Tuning a nanobody against a Bacteroidota glycosyl transferase

The target was a glycosyl transferase from Bacteroidota, possibly just one domain of it: MIPKIIHYCWFGNKSKSKTALRCLDSWKTYAPDFEIKEWNESNTKQFQNKFYKDAYRKKKYAFVADVIRTSVLYTHGGIYMDLDMLLLKPINHLLIYDFFSGYEVEDRVNFALFGGIKGHRFFKSMHQFYKTTPFNQFSLPVITHTFSPIINEETLQENEVILDPDFFYALTYQNREQEFKKYVTINSIAVHLWDHSWEQKEEKETLWILIKKIKVVLVDYLFFNYPKAYFKRYFKEFSRKIAHKILLKS

The starting binder was a nanobody, numbered here sequentially along its chain: QVQLVESGGGLVQAGGSLRLSCAASRRTSSIQAMAWFRQAPGKEREFVAKILWSGGATTYGDSVKGRFTISRDKGKNTVYLQMDSLKPEDTAVYYCAAVLVGGDDEEPEGYNYWGQGTQVTVSS

A model of the two together, with the target as the first chain:
């Protein structure tokens, strides 16, 4: 049986958004018998591998959360939720599974809300990926794409389920600005609100910012054992971006 | 949305056997249970058999225990009802039903999806 604990991540030492606080409140309302555990910089030292450290150094907190969600589920079991998952109903009936997740769209598993027993083989595989894979900001390993080949309908065992999209993801990214109540169904247990307040804002690409990124790339290559292909990929992109800025000014 | 299609109904002599099938029109991993119900003319709908999709635990109505067997094929999203030792009292329209995760599989009102039904007639 899945332990009665909800894990979530909050990195970067910022105050929580209104959406995050609303979602936390819904968890207290619909899962009052669950422990709710925040994972942050103060309690994740045991999970700080190279991927974690490199992602954190570059302020890519969503990818830090990817390390933590997979490692804490592997270590403790329970349910992981992103802070933009709003609960609409109790989740206790999901605890009978050995593993559960939901499809964002047909054939694409999402991990904004998922859970399982301690030591589950899927969590083991996800945990091992982040221990052995270097973080590359120019080839980001998006969690849904990374694990769809190993976590899908074909790889499920008897007491495991991946729920249809309307259970957790009735509000699509395309419709994220609309009222979610238009899209939820009688099956909906939660809704993903697509709160991007966590994401590092895209900086304007001034010439100064492009030059600063050269320094980051060189430091990664020279001092953090990043491969030559990472360096070459950046300079290809840099050349393209410089050319575009020249054309727009002319 | 799940659509259920029953097959295998027909006319059979008392003491005979039939095997009903019910297939979902597309794959879904959200099924909690599938069940068979039946309704004879002028009577209320009667629970026949239920199978939990995870684990395969079965439940039978008292009037069919020992004679009917429910089974499933998760890969085909299909449930089966093997009906042996049929009696004229088993004459009814047989309905396949499915309840999704979180639904109430103990009551007919909790079943989200229903087939159109298949006629089973047992002659004396």
């Amino acid at each position: 049986m899945i332990p009665k604990i909800i894990h979530y991540c909050w990195f970067g030492n910022k105050s929580k958004s209104k959406t995050a606080l609303r979602c936390l409140d819904s968890w207290k309302t619909y899962a009052p018998d669950f422990e709710i555990k925040e994972w942050n910089e103060s309690n994740t030292k045991q999970f700080q591998n190279k991927f974690y450290k490199d992602a954190y150094r570059k302020k890519k907190y969503a990818f830090v959360a990817d390390v933590i969600r997979t490692s804490v589920l592997y270590t403790h079991g329970g349910i992981y939720m992103d802070l933009d998952m709003l609960l609409l109903k109790p989740i206790n009936h999901l605890l009978i599974y050995d593993f559960f997740s939901g499809y964002e769209v047909e054939d694409r598993v999402n991990f904004a809300l998922f859970g399982g027993i301690k030591g589950h083989r899927f969590f083991k595989s996800m945990h091992q990926f982040y221990k052995t894979t270097p973080f590359n900001q120019f080839s980001l390993p998006v969690i849904t794409h990374t694990f769809s080949p190993i976590i899908n309908e074909e790889t499920l065992q008897e007491n495991e389920v991946i729920l249809d999209p309307d259970f957790f993801y009735a509000l699509t990214y395309q419709n994220r600005e609309q009222e979610f109540k238009k899209y939820v169904t009688i099956n909906s247990i939660a809704v993903h609100l697509w709160d991007h307040s966590w994401e590092q804002k895209e900086e304007k690409e001034t010439l100064w910012i492009l030059i600063k990124k050269i320094k980051v790339v060189l430091v990664d290559y020279l001092f953090f054992n990043y491969p030559k292909a990472y360096f070459k990929r950046y300079f290809k992109e840099f050349s393209r971006k410089i050319a575009h800025k020249i054309l727009l000014k002319s | 949305q799940v659509q259920l299609v029953e097959s295998g109904g027909g006319l059979v002599q008392a003491g005979g056997s039939l095997r009903l099938s019910c297939a979902a029109s597309r794959r879904t991993s959200s099924i909690q249970a599938m069940a068979w119900f039946r309704q004879a003319p002028g009577k209320e709908r009667e629970f026949v058999a239920k199978i939990l999709w995870s684990g395969g635990a079965t439940t039978y109505g008292d009037s069919v225990k020992g004679r009917f067997t429910i089974s499933r094929d998760k890969g085909k999203n299909t449930v089966y009802l093997q009906m042996d030792s049929l009696k004229p009292e088993d004459t009814a329209v047989y309905y396949c039903a499915a309840v999704l995760v979180g639904g109430d599989d103990e009551e007919p009102e909790g079943y989200n999806y229903w087939g159109q039904g298949t006629q089973v007639t047992v002659s004396s």

Let's begin with the site. The binder's CDR1 hydrogen-bonded to target D164 and the I162 backbone, CDR2 and nearby framework residues met E158 and N159, and CDR3 rested on Y97, L163 and F167. All the structures and binding effects here came from computer prediction, not from experiments. Each mutant was built on the current lead and compared with it, and every swap was in the binder.

We begin with R26→Y, L100→V and N112→H, which ranked lower than the start. Of the original residues, only L100 in CDR3 had a substantial contact, against target F167. Valine may have fitted there less well, but the mutant had no reliable pose to inspect.

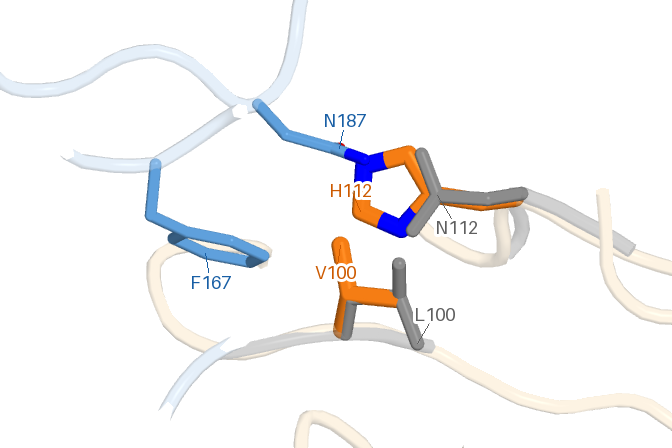
L100→V and N112→H near target F167 and N187, with old side chains gray, new ones orange and target residues blue. Dashes in these pictures mark polar contacts in a single prediction; the text follows the consensus of the predictions, so the two can differ.

T28→I with S29→T, in CDR1, came out far behind in the prediction. T28 had hydrogen-bonded to target D164, and S29 to the I162 backbone. Isoleucine has no hydroxyl to offer an aspartate, which may explain why no convincing complex emerged.

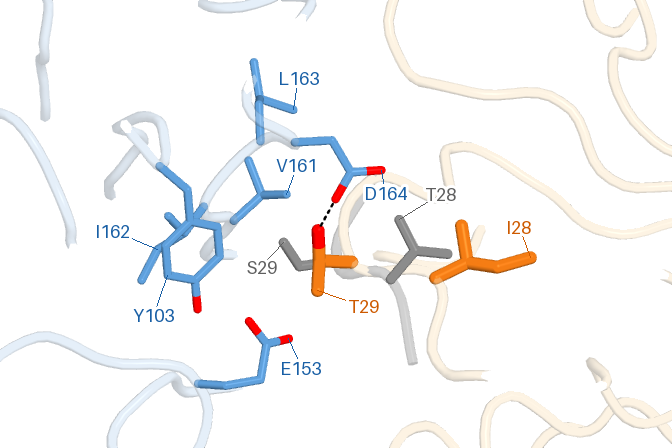
T28→I and S29→T near target I162 and D164.

S54→M with N112→M ranked higher and became the current lead. In CDR2, serine had hydrogen-bonded to target N159 and the E158 backbone. Methionine instead lay against I96, Y97 and N159, plausibly because its long, flexible side chain could reach that largely nonpolar surface. Position 112 had no lasting contact before or after. Elsewhere, binder S29 gained a hydrogen bond to target D164, and binder Y113 to target N187, so the credit was hard to assign.

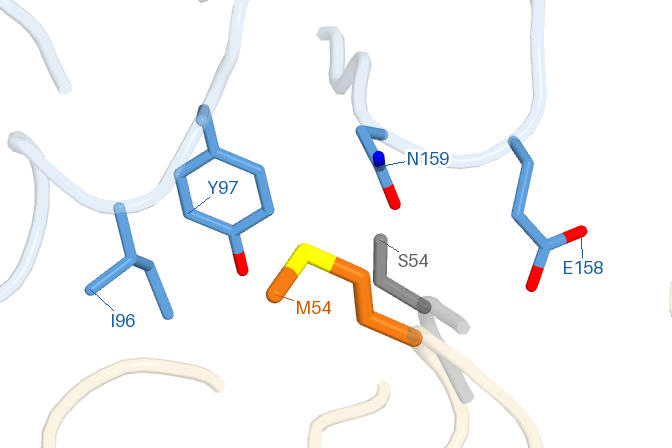
S54→M beside target I96, Y97, E158 and N159.

T28→V with V101→I was strongly disfavored by the calculation, leaving no dependable pose. Valine removed the hydroxyl that had bonded to target D164, while isoleucine added bulk where CDR3 met L163 and F167. Either could have been responsible.

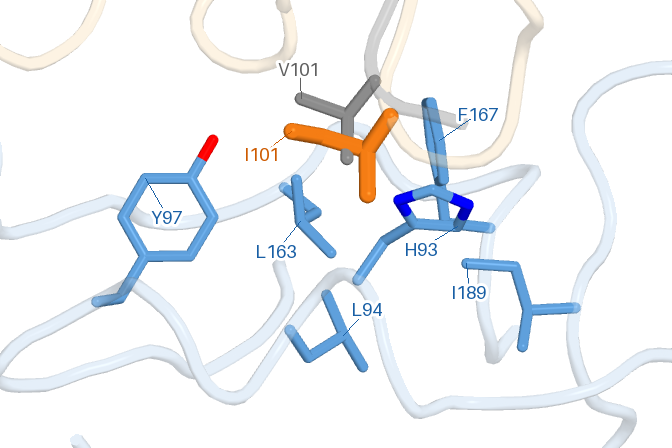
V101→I among target Y97, L163 and F167.

M54→S, G55→S and D105→E gave what was expected to be a much weaker binder, with its placement uncertain. Reverting to serine removed the side chain that had covered target I96 and Y97, a plausible cost. G55 had bonded to E158 through its backbone, and D105 had no regular partner.

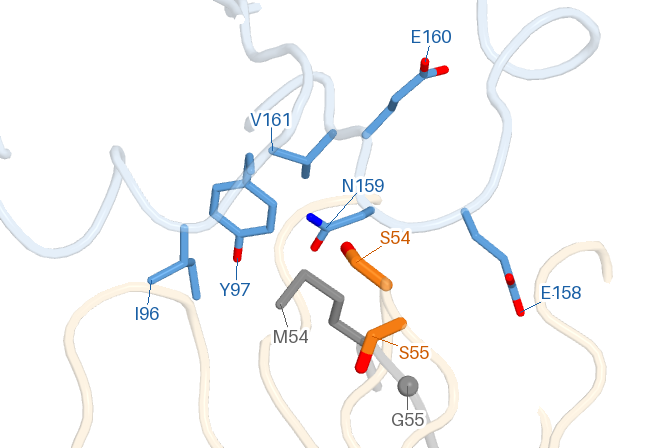
M54→S and G55→S near target I96, Y97 and E158.

Q32→L, G55→S and L100→S came out ahead in the prediction, making this the current lead. Glutamine in CDR1 had made no stable contact, whereas leucine offered a nonpolar face to target H93. S100 kept leucine's contact with F167 and turned mere packing on N187 into a hydrogen bond. S55 lost the bond to E158, so that swap was evidently tolerable in this company.

The whole binder also shifted. Its T28 let go of target D164, and R27 formed a salt bridge there. S29 left I162 and D164, settling against V161 and bonding to Y97 through its backbone. With so much moving, no single swap could claim the gain.

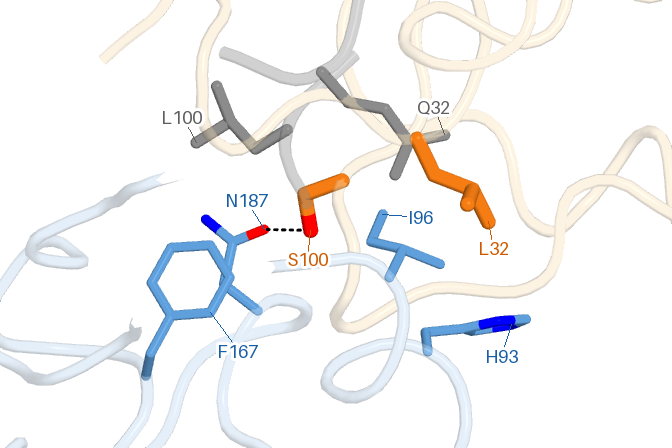
Q32→L and L100→S with target H93, F167 and N187.

R27→Q, S30→N and S100→A ranked far lower, and the complex was left unresolved. R27 had formed salt bridges with target E153 and D164, S30 had touched F167, and S100 had bonded to N187. Alanine could not make that side-chain bond, though the other swaps may also have mattered.

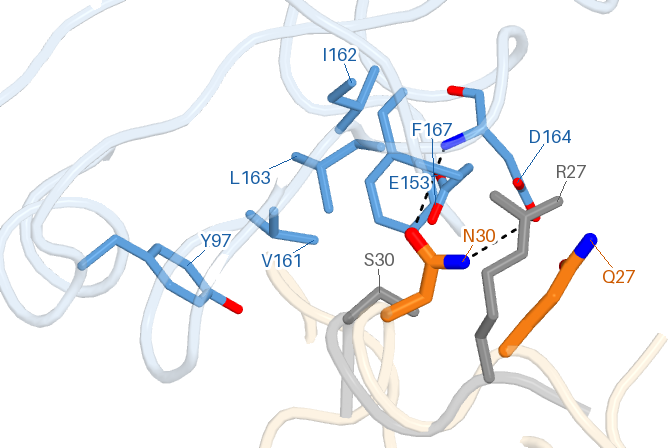
R27→Q and S30→N near target E153, D164 and F167.

V101→I with D105→Y was predicted to be very harmful. V101 had nestled against target Y97, L163 and F167, while D105 only grazed H93. No trustworthy pose emerged, but isoleucine at 101 had now appeared in two poor mutants, suggesting limited room.

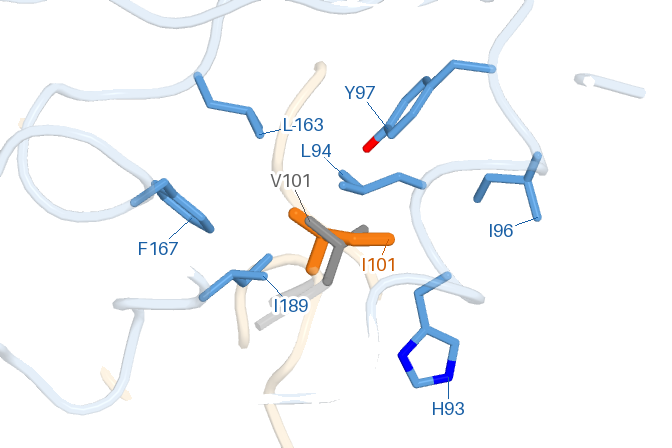
V101→I surrounded by target H93, Y97, L163 and F167.

The calculation heavily disfavored R27→H, S29→M and G102→Q, and could not place the mutant with confidence. The swaps touched R27's salt bridges, S29's contacts with target Y97 and V161, and a CDR3 backbone hydrogen bond from G102 to target K89. Glycine allows backbone shapes that other residues resist, and that bond may have needed one.

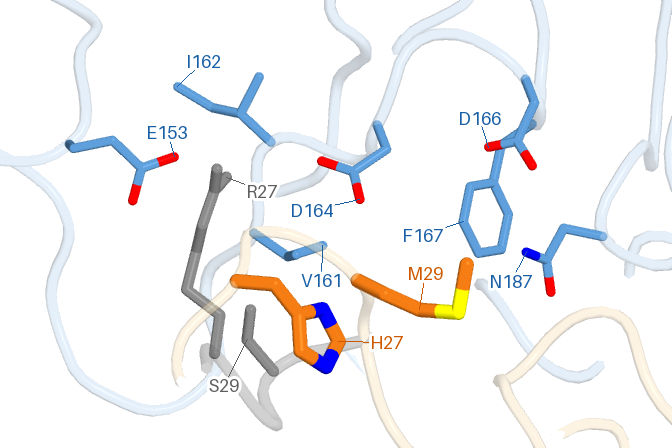
R27→H and S29→M, laid onto the current lead's pose, near target E153, V161 and D164.

S29→T with G102→Y also fell far behind in the prediction, without a settled pose. Threonine added a branch beside target V161, and tyrosine put a large ring where glycine had approached K89. Crowding was a possible cause.

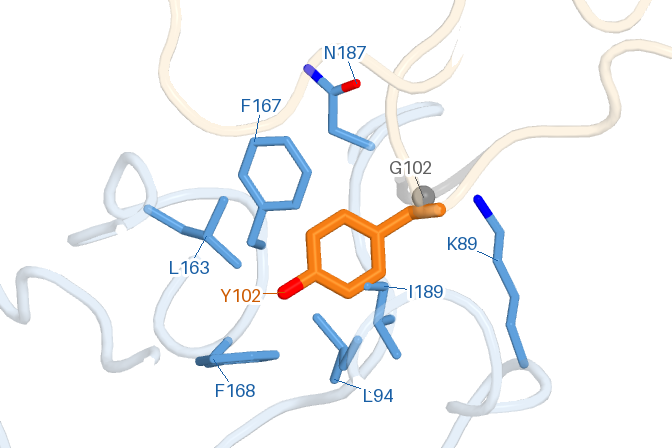
G102→Y, laid onto the current lead's pose, near target K89, L94 and N187.

With S29→Q and G102→P, the nanobody was expected to be a far weaker binder. Glutamine lengthened the side chain by target V161, and proline would have stiffened the backbone that bonded to K89. Lacking a credible complex, we could not separate those effects.

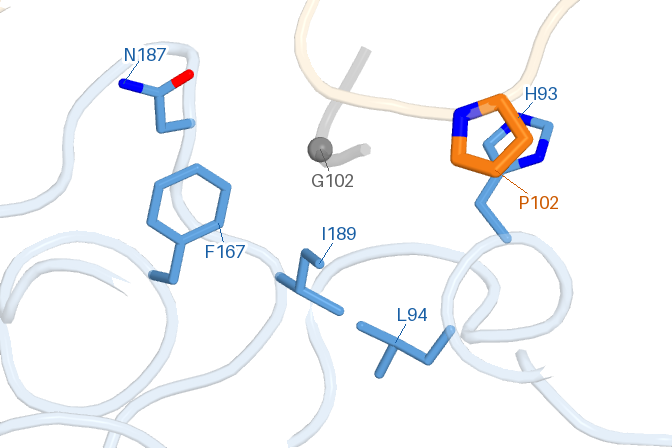
G102→P, laid onto the current lead's pose, near target H93, L94 and F167.

S29→N, V101→S and G102→H ranked much lower and docked unconvincingly. Besides disturbing the residues that met target V161 and K89, this mutant put a small polar group against Y97, L163 and F167, probably a poor substitute for valine. Every replacement of G102 so far had come with a swap at 29, so the blame stayed ambiguous.

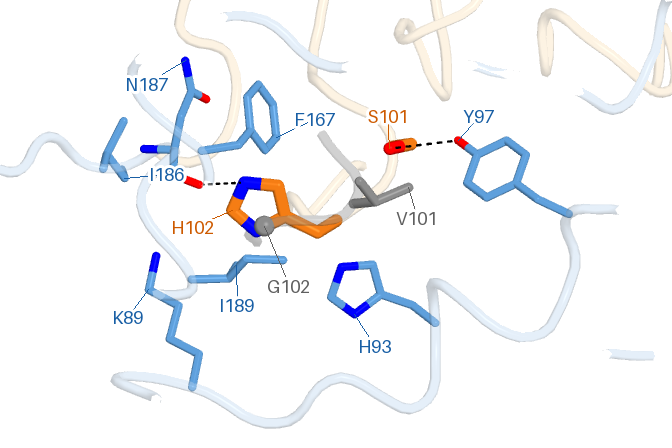
V101→S and G102→H near target K89, Y97 and F167.

S100→L with V101→F was predicted to be severely harmful, and gave no reliable structure. Leucine gave up the hydroxyl that had bonded to target N187, and phenylalanine may have overfilled valine's place between Y97 and F167.

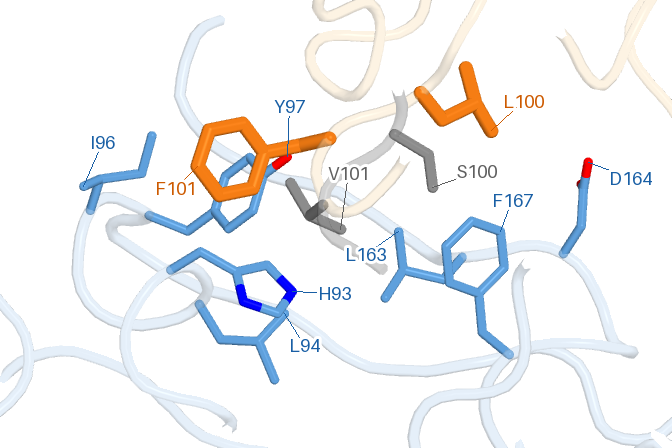
S100→L and V101→F near target Y97, L163 and F167.

G103→D with D105→S, in CDR3, came out well behind in the prediction, with a large drop and an uncertain pose. Both original residues had only brushed target H93, so the contacts did not explain it.

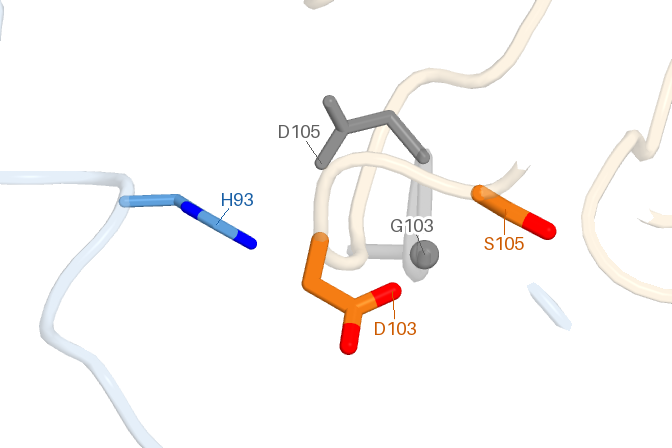
G103→D and D105→S, laid onto the current lead's pose, near target H93.

R27→F with S29→K was favored by the calculation and became the current lead. Phenylalanine surrendered the salt bridges to target E153 and D164 and found no steady partner, so those bridges were dispensable here. K29 kept serine's contacts with Y97 and V161, added packing on E158, and hydrogen-bonded to the backbones of Q157 and E160. Binder V101 also gained contact with target H93. Lysine's long chain and charged tip probably suited the loop's backbone oxygens, a combination that threonine, methionine, glutamine and asparagine lacked, although it was never tested alone.

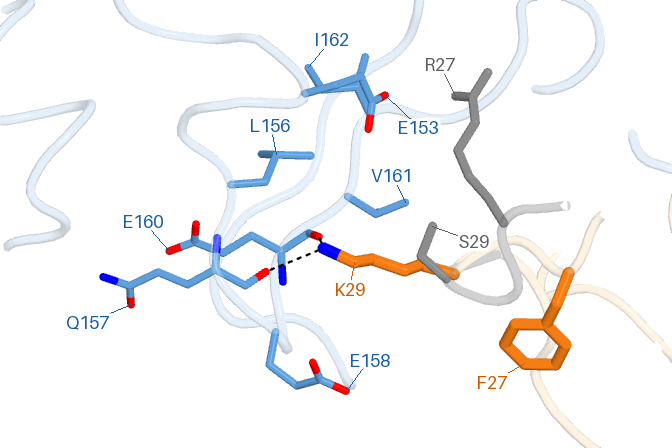
R27→F and S29→K with target E153, Q157, E160 and V161.

That mutant was the best overall, ranking far higher than the start with a confidently predicted interface. It carried R27→F, S29→K, Q32→L, S54→M, G55→S, L100→S and N112→M, and M112 now rested on target I186.

Its sequence was: QVQLVESGGGLVQAGGSLRLSCAASRFTKSILAMAWFRQAPGKEREFVAKILWMSGATTYGDSVKGRFTISRDKGKNTVYLQMDSLKPEDTAVYYCAAVSVGGDDEEPEGYMYWGQGTQVTVSS

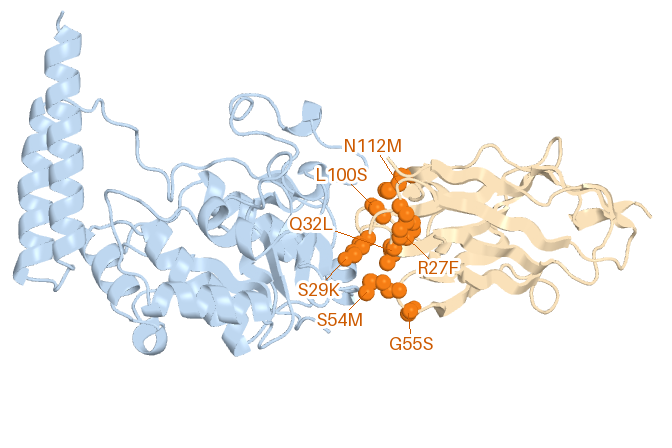
The final complex, with the target pale blue, the binder pale orange and side chains that differ from the start as orange spheres.

So what did this target want? The predictions favored nonpolar cover for its H93, I96, Y97, L163 and F167, supplied by binder L32, M54 and a compact V101, with S30 also touching F167. Around that patch they favored hydrogen bonds: a long, positive K29 reaching the target's Q157 and E160 backbones, hydroxyls at binder S100 and Y113 for target N187, and the G102 backbone for target K89.

They disfavored mutants with a larger or polar residue at binder position 101, those replacing G102 or G103, and those removing S100's hydroxyl. Losing T28's hydroxyl also accompanied large drops while it still bonded to target D164. Because swaps always came in groups, these were patterns in the predictions rather than isolated effects.